Q: A proline sits in a target loop, between two strands, at the site this nanobody faces. The target is the Sigma 54 modulation protein / S30EA ribosomal protein from the Microgenomates group, possibly just one domain of it.

Target sequence: MGIMELVMRIGFLWSGLDNKKERREGVVRKRLMSLGRLLSNFSKESQRARVGIYKRERWGYRVKFEMELPGKKIFAEGKGKDLIKTVVEVREKVKRQIKGHVERLRGN

Starting nanobody: QVQLQESGGGLVQAGGSLRLSCAASGSTFSIYSMGWYRQAPGKQRELVAVIHGGGILRADSVKGRFTISRDNAKNTVYLQMDSLRPEDTAVYYCNAINRYNYDVWYWGQGTQVTVSS

In silico complex, binder last:
């Protein structure tokens, strides 16, 4: 048992990336964890994401992000030739959805 | 369609407690995120709390004093209000948000909570 504090938990699904070194999972996780600041007002149980990363031969990557928040299911996806750039693009779509959802719940 | 009926409002002295209930009927309760909003005279309606599964969003103004919970077997959502203050005086509305169609919101008729000094 280790000491661990998680802000956001991410479950990954990898398709077309059998070699773990090609996944760069630590880098991908780090880029997505910045969303945690937007989730601080949600309970810990709301801070679970599922992220699918799909490599297509010769065309690049598809990234899908899903998260259940009170009042809304967050979903975003993107495609691109660079894995990390595509992850960042999806993260920005998710960020906008989270901000918009909070504003709607609060009447803004 | 879902119908929402609030109960448990009333007059209470500052420092006191009330528990609001909201019974849902009609549609499958599990597809909704349930919430409480309130509206004081002359003010805009404001969020108090929303719950879905174990996930909760709660307004900063009621953090530590109000607790939202739900009982799926009874199709009911609750708001336990402790350490009540005069500024908590408002009509409290129950609300249901369809998590598969988040543009669809249902509202109860409201229950009055009045907190006296």
């Amino acid at each position: 048992m280790g000491i661990m504090e998680l802000v956001m938990r991410i479950g990954f699904l990898w398709s077309g990336l059998d070699n773990k070194k090609e996944r760069r999972e630590g880098v991908v996780r780090k880029r997505l964890m910045s969303l945690g600041r937007l989730l601080s007002n949600f309970s810990k149980e709301s801070q679970r994401a599922r992220v699918g990363i799909y490599k297509r031969e010769r065309w690049g990557y598809r990234v899908k992000f899903e998260m259940e928040l009170p009042g809304k299911k967050i979903f975003a996806e993107g495609k691109g030739k660079d894995l990390i750039k595509t992850v960042v693009e999806v993260r920005e779509k998710v960020k906008r959805q989270i901000k918009g959802h909070v504003e709607r719940l609060r009447g803004n | 369609q879902v119908q929402l009926q609030e109960s448990g409002g009333g007059l209470v002295q500052a420092g006191g407690s009330l528990r609001l209930s909201c019974a849902a009927s009609g549609s499958t309760f599990s597809i909704y995120s349930m919430g409480w909003y309130r509206q004081a005279p002359g003010k805009q309606r404001e969020l108090v709390a929303v719950i879905h599964g174990g996930g909760i969003l709660r307004a900063d103004s009621v953090k530590g004093r109000f607790t939202i919970s739900r009982d799926n077997a009874k199709n009911t959502v609750y708001l336990q209000m402790d350490s009540l203050r005069p500024e908590d005086t408002a009509v409290y509305y129950c609300n249901a948000i369809n998590r598969y169609n988040y543009d669809v919101w249902y509202w109860g008729q409201g229950t009055q909570v009045t907190v006296s000094s």

How do the two fit together?

A: The proline is target P70, and binder V50 and H52 rest against it. The nanobody's CDR2 loop also runs along target N41 to S43, while its framework and CDR3 reach the helix bearing R104 and L105. Numbering is sequential along each chain, not an antibody scheme. All structures and effects here are computed rather than measured, with each effect coming from a comparison of predicted interfaces.

Q: Say we put I97V into the binder. Gain, loss, or no real change?

A: A predicted loss against the starting sequence, which remains the parent. I97, in CDR3, only grazes target G71 and L105, yet with valine no reliable complex emerges. Such light contacts don't explain the loss.

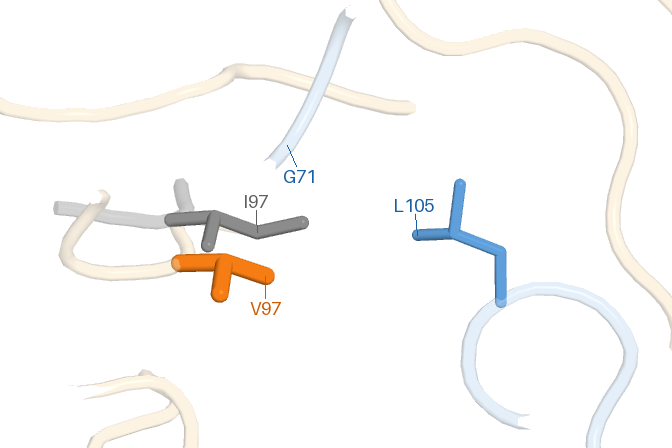
I97V near target G71 and L105, with the old side chain gray, the new one orange and target residues blue. Here and below, any dashes link polar atoms that lie close in one sampled model; only those that persist from model to model count as bonds in the text.

Q: Does L57F hurt binding?

A: No, it is predicted to help greatly, and this variant becomes the parent sequence. In CDR2, leucine lies against target N41, F42 and L105; phenylalanine keeps these and reaches V102 too. The larger ring probably fills this mostly hydrophobic patch better. Binder R58 also gains a backbone hydrogen bond to target N41, and binder W107 meets target N108.

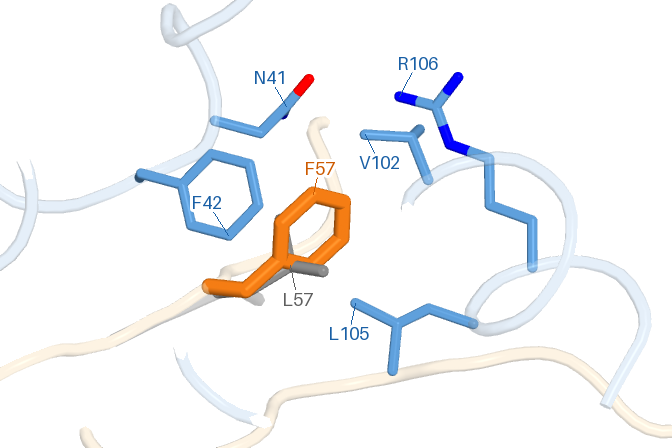
L57F with target N41, F42, V102, L105 and R106.

Q: Would the G55L variant be preferred over the parent sequence?

A: No, neither is predicted to bind better, so the parent stays. This CDR2 glycine skims target S43, E45, S46 and P70, whereas leucine settles against E45, S46, E68 and P70. There is room for a side chain, but the added contact brings no clear benefit here.

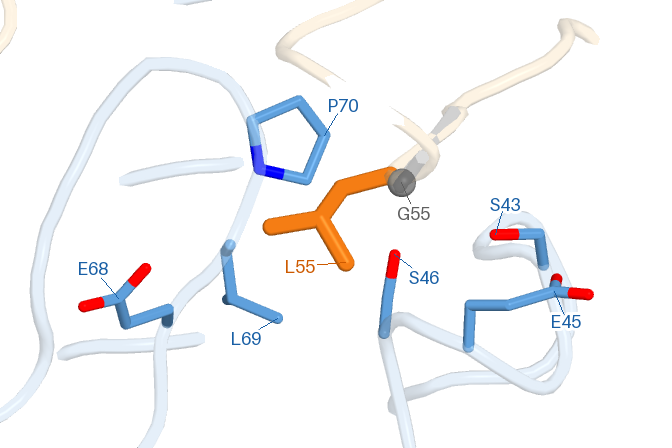
G55L with target S43, E45, S46, E68, L69 and P70.

Q: What's the verdict on G55E?

A: Unfavourable, with much weaker predicted binding, so it is dropped. The glycine's light contacts give way to no dependable binding arrangement at all. Glutamate would sit near target E45 and E68, making charge repulsion a likely cause.

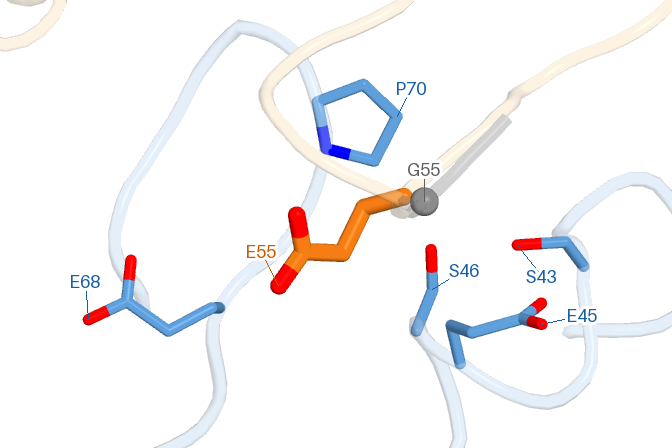
G55E with target S43, E45, S46, E68 and P70.

Q: Would the binder bind better or worse after Y102E?

A: Neither, it is expected to be similar, and tyrosine stays. In CDR3, Y102 leans on target K72, H101 and R104 and hydrogen-bonds to H101. Glutamate gives up H101, keeps the other contacts and forms a salt bridge with K72, apparently an even trade.

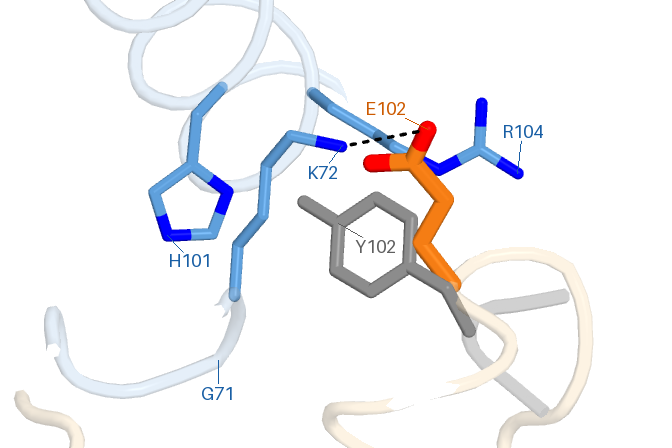
Y102E with target G71, K72, H101 and R104.

Q: Suppose I introduce R58I. What happens to binding?

A: Predicted binding increases, and this becomes the parent sequence. Both residues hydrogen-bond to target N41 through their CDR2 backbone, and binder F57 actually loses its contact with target L105. The contacts don't account for the gain.

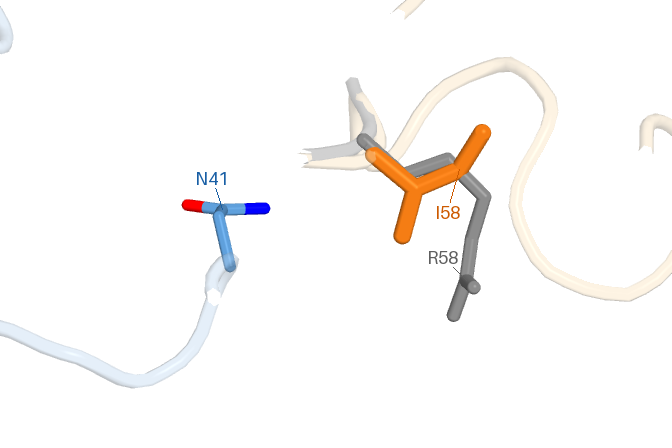
R58I beside target N41.

Q: Say we make I97T. Gain, loss, or no real change?

A: A loss in the prediction, so the parent is kept. Isoleucine brushes target G71 and L105, while threonine only brushes R104. Binder W105 also comes away from target L105, so isoleucine may help position neighbouring side chains in this parent.

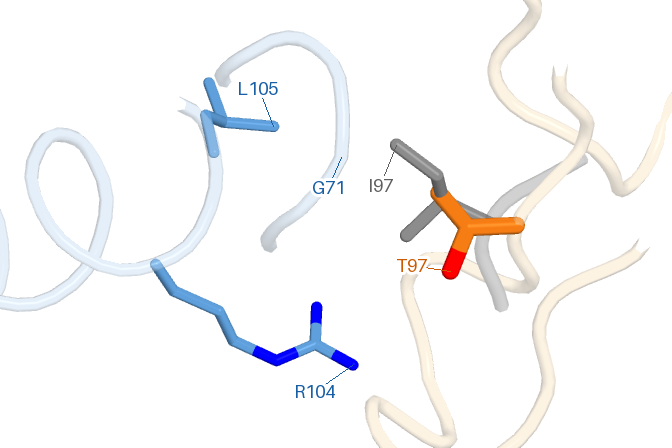
I97T with target G71, R104 and L105.

Q: Do F57Y, R99E and Y102G together hurt binding?

A: Yes, severely in the prediction, and none is kept. In the parent, F57 lies on target N41 and F42, R99 forms a salt bridge with target E68, and Y102 touches and hydrogen-bonds to target K72 and R104. The variant finds no convincing pose. Charge reversal opposite E68 is a plausible cause, but so is adding a hydroxyl at 57 or removing the ring at 102.

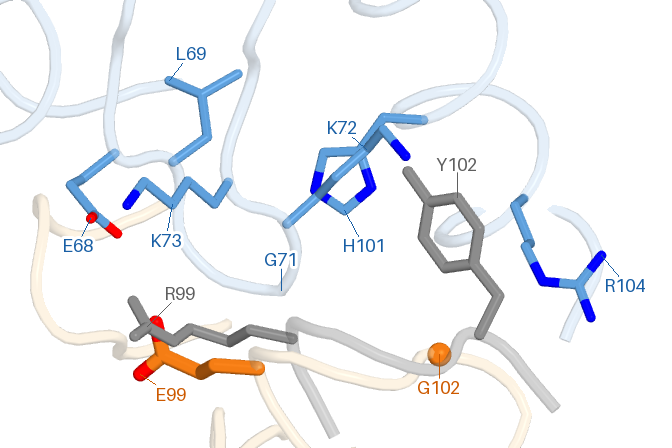
Y102G and R99E laid onto the parent's pose, with target E68, L69, G71, K72, K73, H101 and R104.

Q: Would a variant with S33T, G55L and I97T be preferred over the parent sequence?

A: Yes, it is predicted to bind better, and all three carry forward. In CDR1, S33 hydrogen-bonds to the backbone of target G71, whereas threonine nestles against that residue. L55 covers target E45, S46, E68, L69 and P70, and T97 makes no lasting contact. Binder R45, V50 and I56 lose contacts with target N108, P70 and S46, respectively. Earlier, G55L alone was neutral and I97T alone unfavourable, but S33T has no separate test, so the gain belongs to the combination.

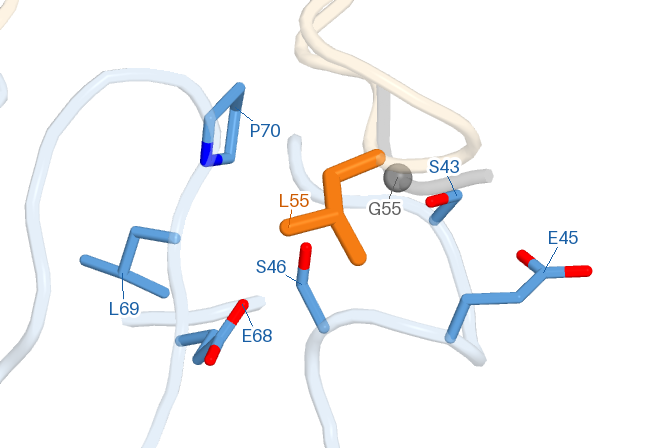
G55L with target S43, E45, S46, E68, L69 and P70.

Q: What's the verdict on I58N with W105Y?

A: Favourable: modelled binding improves, and this becomes the parent sequence. N58 keeps the backbone hydrogen bonds to target N41. In CDR3, W105 just grazes target R104, and tyrosine has no stable contact. The gains appear elsewhere: framework Y37 and R45 hydrogen-bond to target N108, and binder V50 returns to P70. That suggests a small adjustment in how the nanobody sits.

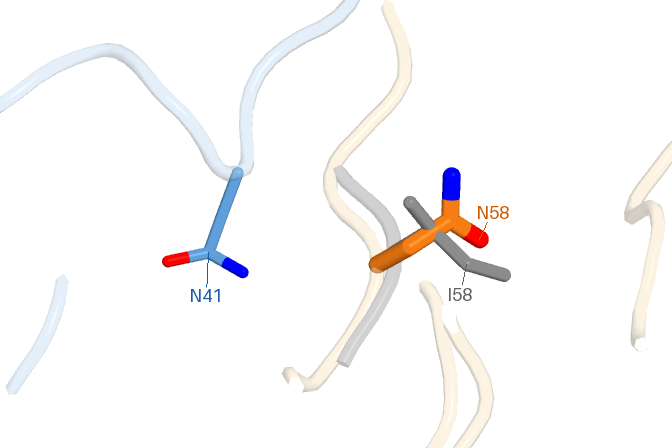
I58N beside target N41.

Q: Would the binder bind better or worse after F57N?

A: Far worse, by prediction, so phenylalanine stays. Its ring rests on target N41, F42 and V102, and with asparagine the complex has no trustworthy pose. A small polar amide is probably a poor cover for that hydrophobic patch.

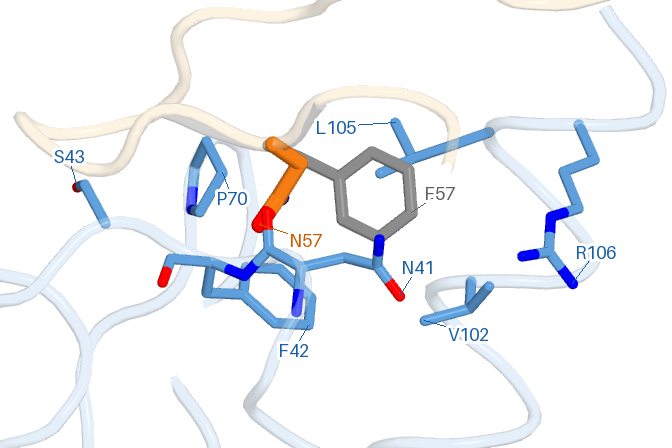
F57N laid onto the parent's pose, with target N41, F42, S43, P70, V102, L105 and R106.

Q: Suppose I introduce N95Q. What happens to binding?

A: Predicted binding decreases, and the substitution is dropped. At the base of CDR3, asparagine hardly reaches target N108. The longer glutamine presses against it, but binder V50 loses target P70. The extra length may nudge the binder out of place.

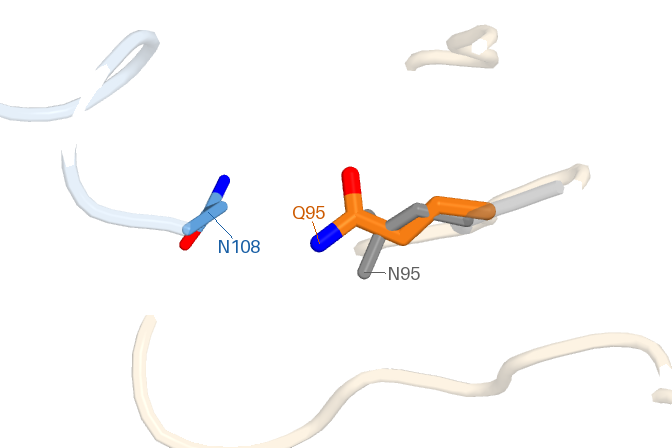
N95Q beside target N108.

Q: Say we combine T33V, I56T and F57I. Gain, loss, or no real change?

A: A large predicted loss, leaving the parent in place. Binder T33 normally touches target G71, the I56 backbone bonds to target S43, and F57 covers target N41, F42 and V102. No reliable pose remains. Losing the ring fits the F57N result, though these substitutions can't be separated.

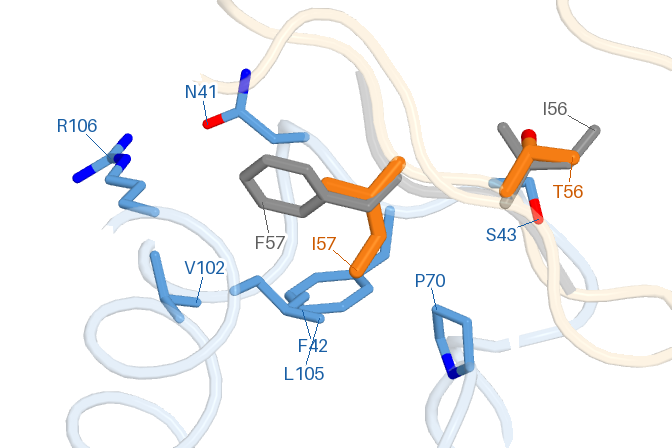
F57I and I56T laid onto the parent's pose, with target N41, F42, S43, P70, V102, L105 and R106.

Q: Does N58I hurt binding?

A: No, predicted binding is essentially unchanged, and N58 stays. The backbone bonds to target N41 persist, and binder Y37 picks up contact with target L105. Since undoing I58N makes so little difference, the earlier paired gain probably owes more to W105Y.

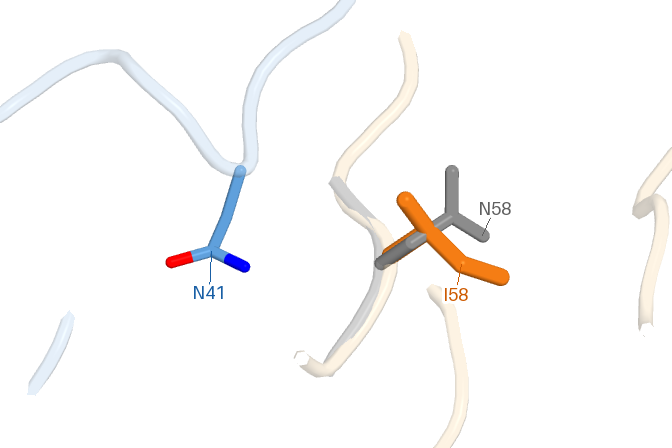
N58I beside target N41.

Q: Would a variant with F57D, A59V and Y102P be preferred over the parent sequence?

A: No, the parent is predicted to bind far better and is retained. There, F57 covers its hydrophobic patch, CDR2's A59 skims target N41, and Y102 lies on target R104 while hydrogen-bonding to the G71 backbone. The variant has no credible pose. Aspartate would put a charge against target F42 and V102, and proline could distort CDR3, but no single substitution can be blamed.

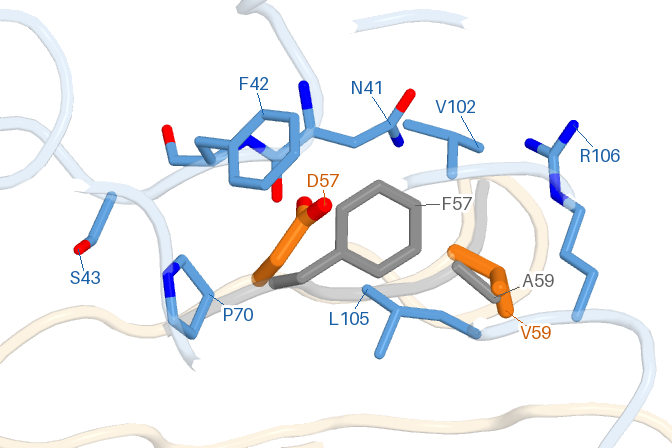
F57D and A59V laid onto the parent's pose, with target N41, F42, S43, P70, V102, L105 and R106.

Q: What's the verdict on I56D?

A: Unfavourable, with much weaker computed binding, so I56 stays. Aspartate preserves the backbone-to-backbone hydrogen bond with target S43 but loses the other bond from its backbone to that serine. A charged side chain may unsettle this stretch of CDR2, though the contacts only partly explain so large a drop.

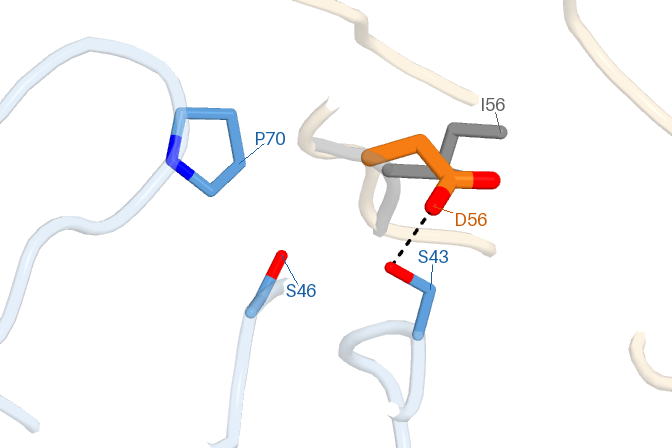
I56D with target S43, S46 and P70.

Q: Would the binder bind better or worse after L55I with R99S?

A: Much worse, according to the prediction, and neither is kept. Unlike leucine, I55 misses target E45, though it still meets S46, E68, L69 and P70. S99 loses arginine's salt bridge with target E68 and only grazes G71, which binder T33 also lets go of.

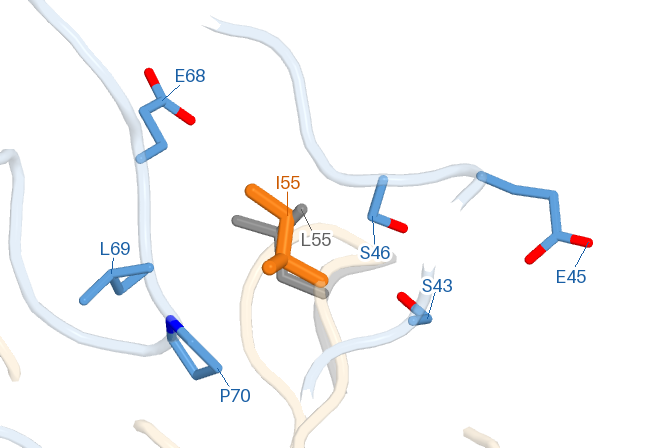
L55I with target S43, E45, S46, E68, L69 and P70.

Q: Suppose I introduce L55I alone. What happens to binding?

A: Predicted binding decreases, so leucine stays. Again contact with target E45 is lost while the rest hold, perhaps because isoleucine branches closer to the backbone and fits differently. The drop is smaller than with R99S included, which suggests that binder R99 and its salt bridge matter too.

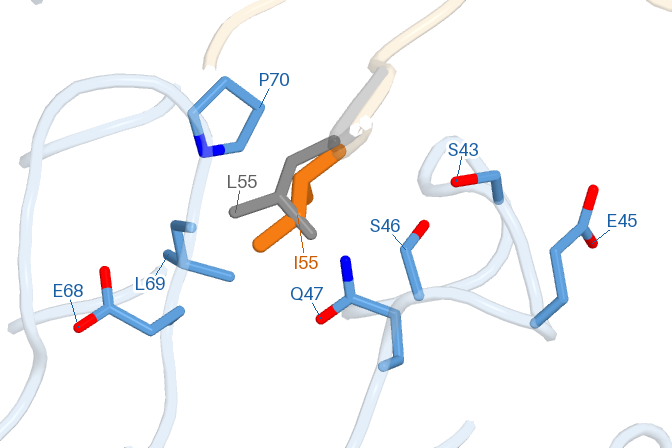
L55I with target S43, E45, S46, Q47, E68, L69 and P70.

Q: Which design comes out best overall?

A: The one carrying S33T, G55L, L57F, R58N, I97T and W105Y. It is predicted to bind far better than the starting nanobody, with a confidently modelled interface.

Its sequence is: QVQLQESGGGLVQAGGSLRLSCAASGSTFSIYTMGWYRQAPGKQRELVAVIHGGLIFNADSVKGRFTISRDNAKNTVYLQMDSLRPEDTAVYYCNATNRYNYDVYYWGQGTQVTVSS

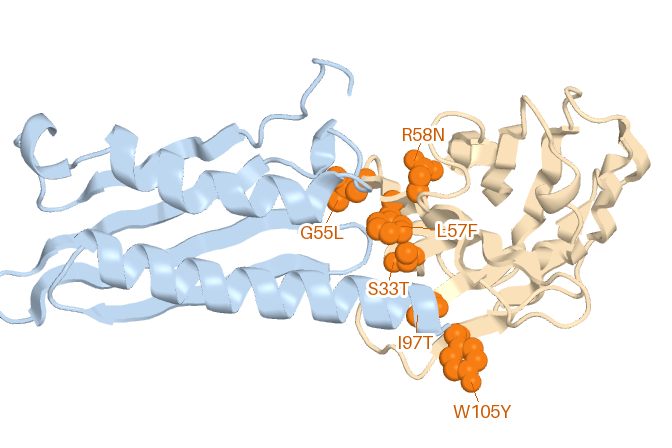
The whole final complex, with the target pale blue, the binder pale orange and side chains that differ from the start as orange spheres.

Q: What does this target want from a binder?

A: The predictions favour an interface centred on CDR2. Phenylalanine at binder 57, against target N41, F42 and V102, gives the clearest single gain. On either side, the backbones of 56 and 58 bond to target S43 and N41. Position 56 prefers isoleucine to aspartate, while 58 accepts isoleucine or asparagine. Leucine at 55 does better than isoleucine and joins V50 and H52 around target P70.

Beyond CDR2, the favoured design has threonine at 33 against target G71, arginine at 99 paired with target E68, and framework Y37, R45, L47 and W107 along target L105, R106 and N108. Binder 102 accepts tyrosine or, in an earlier parent, glutamate, and tyrosine appears preferable to tryptophan at binder 105.

The predictions argue against acidic residues at binder 55 or 56, a small polar residue at 57, losing the arginine at 99 and lengthening 95 to glutamine. Shrinking I97 is also unfavourable on its own, with threonine succeeding there only alongside other substitutions.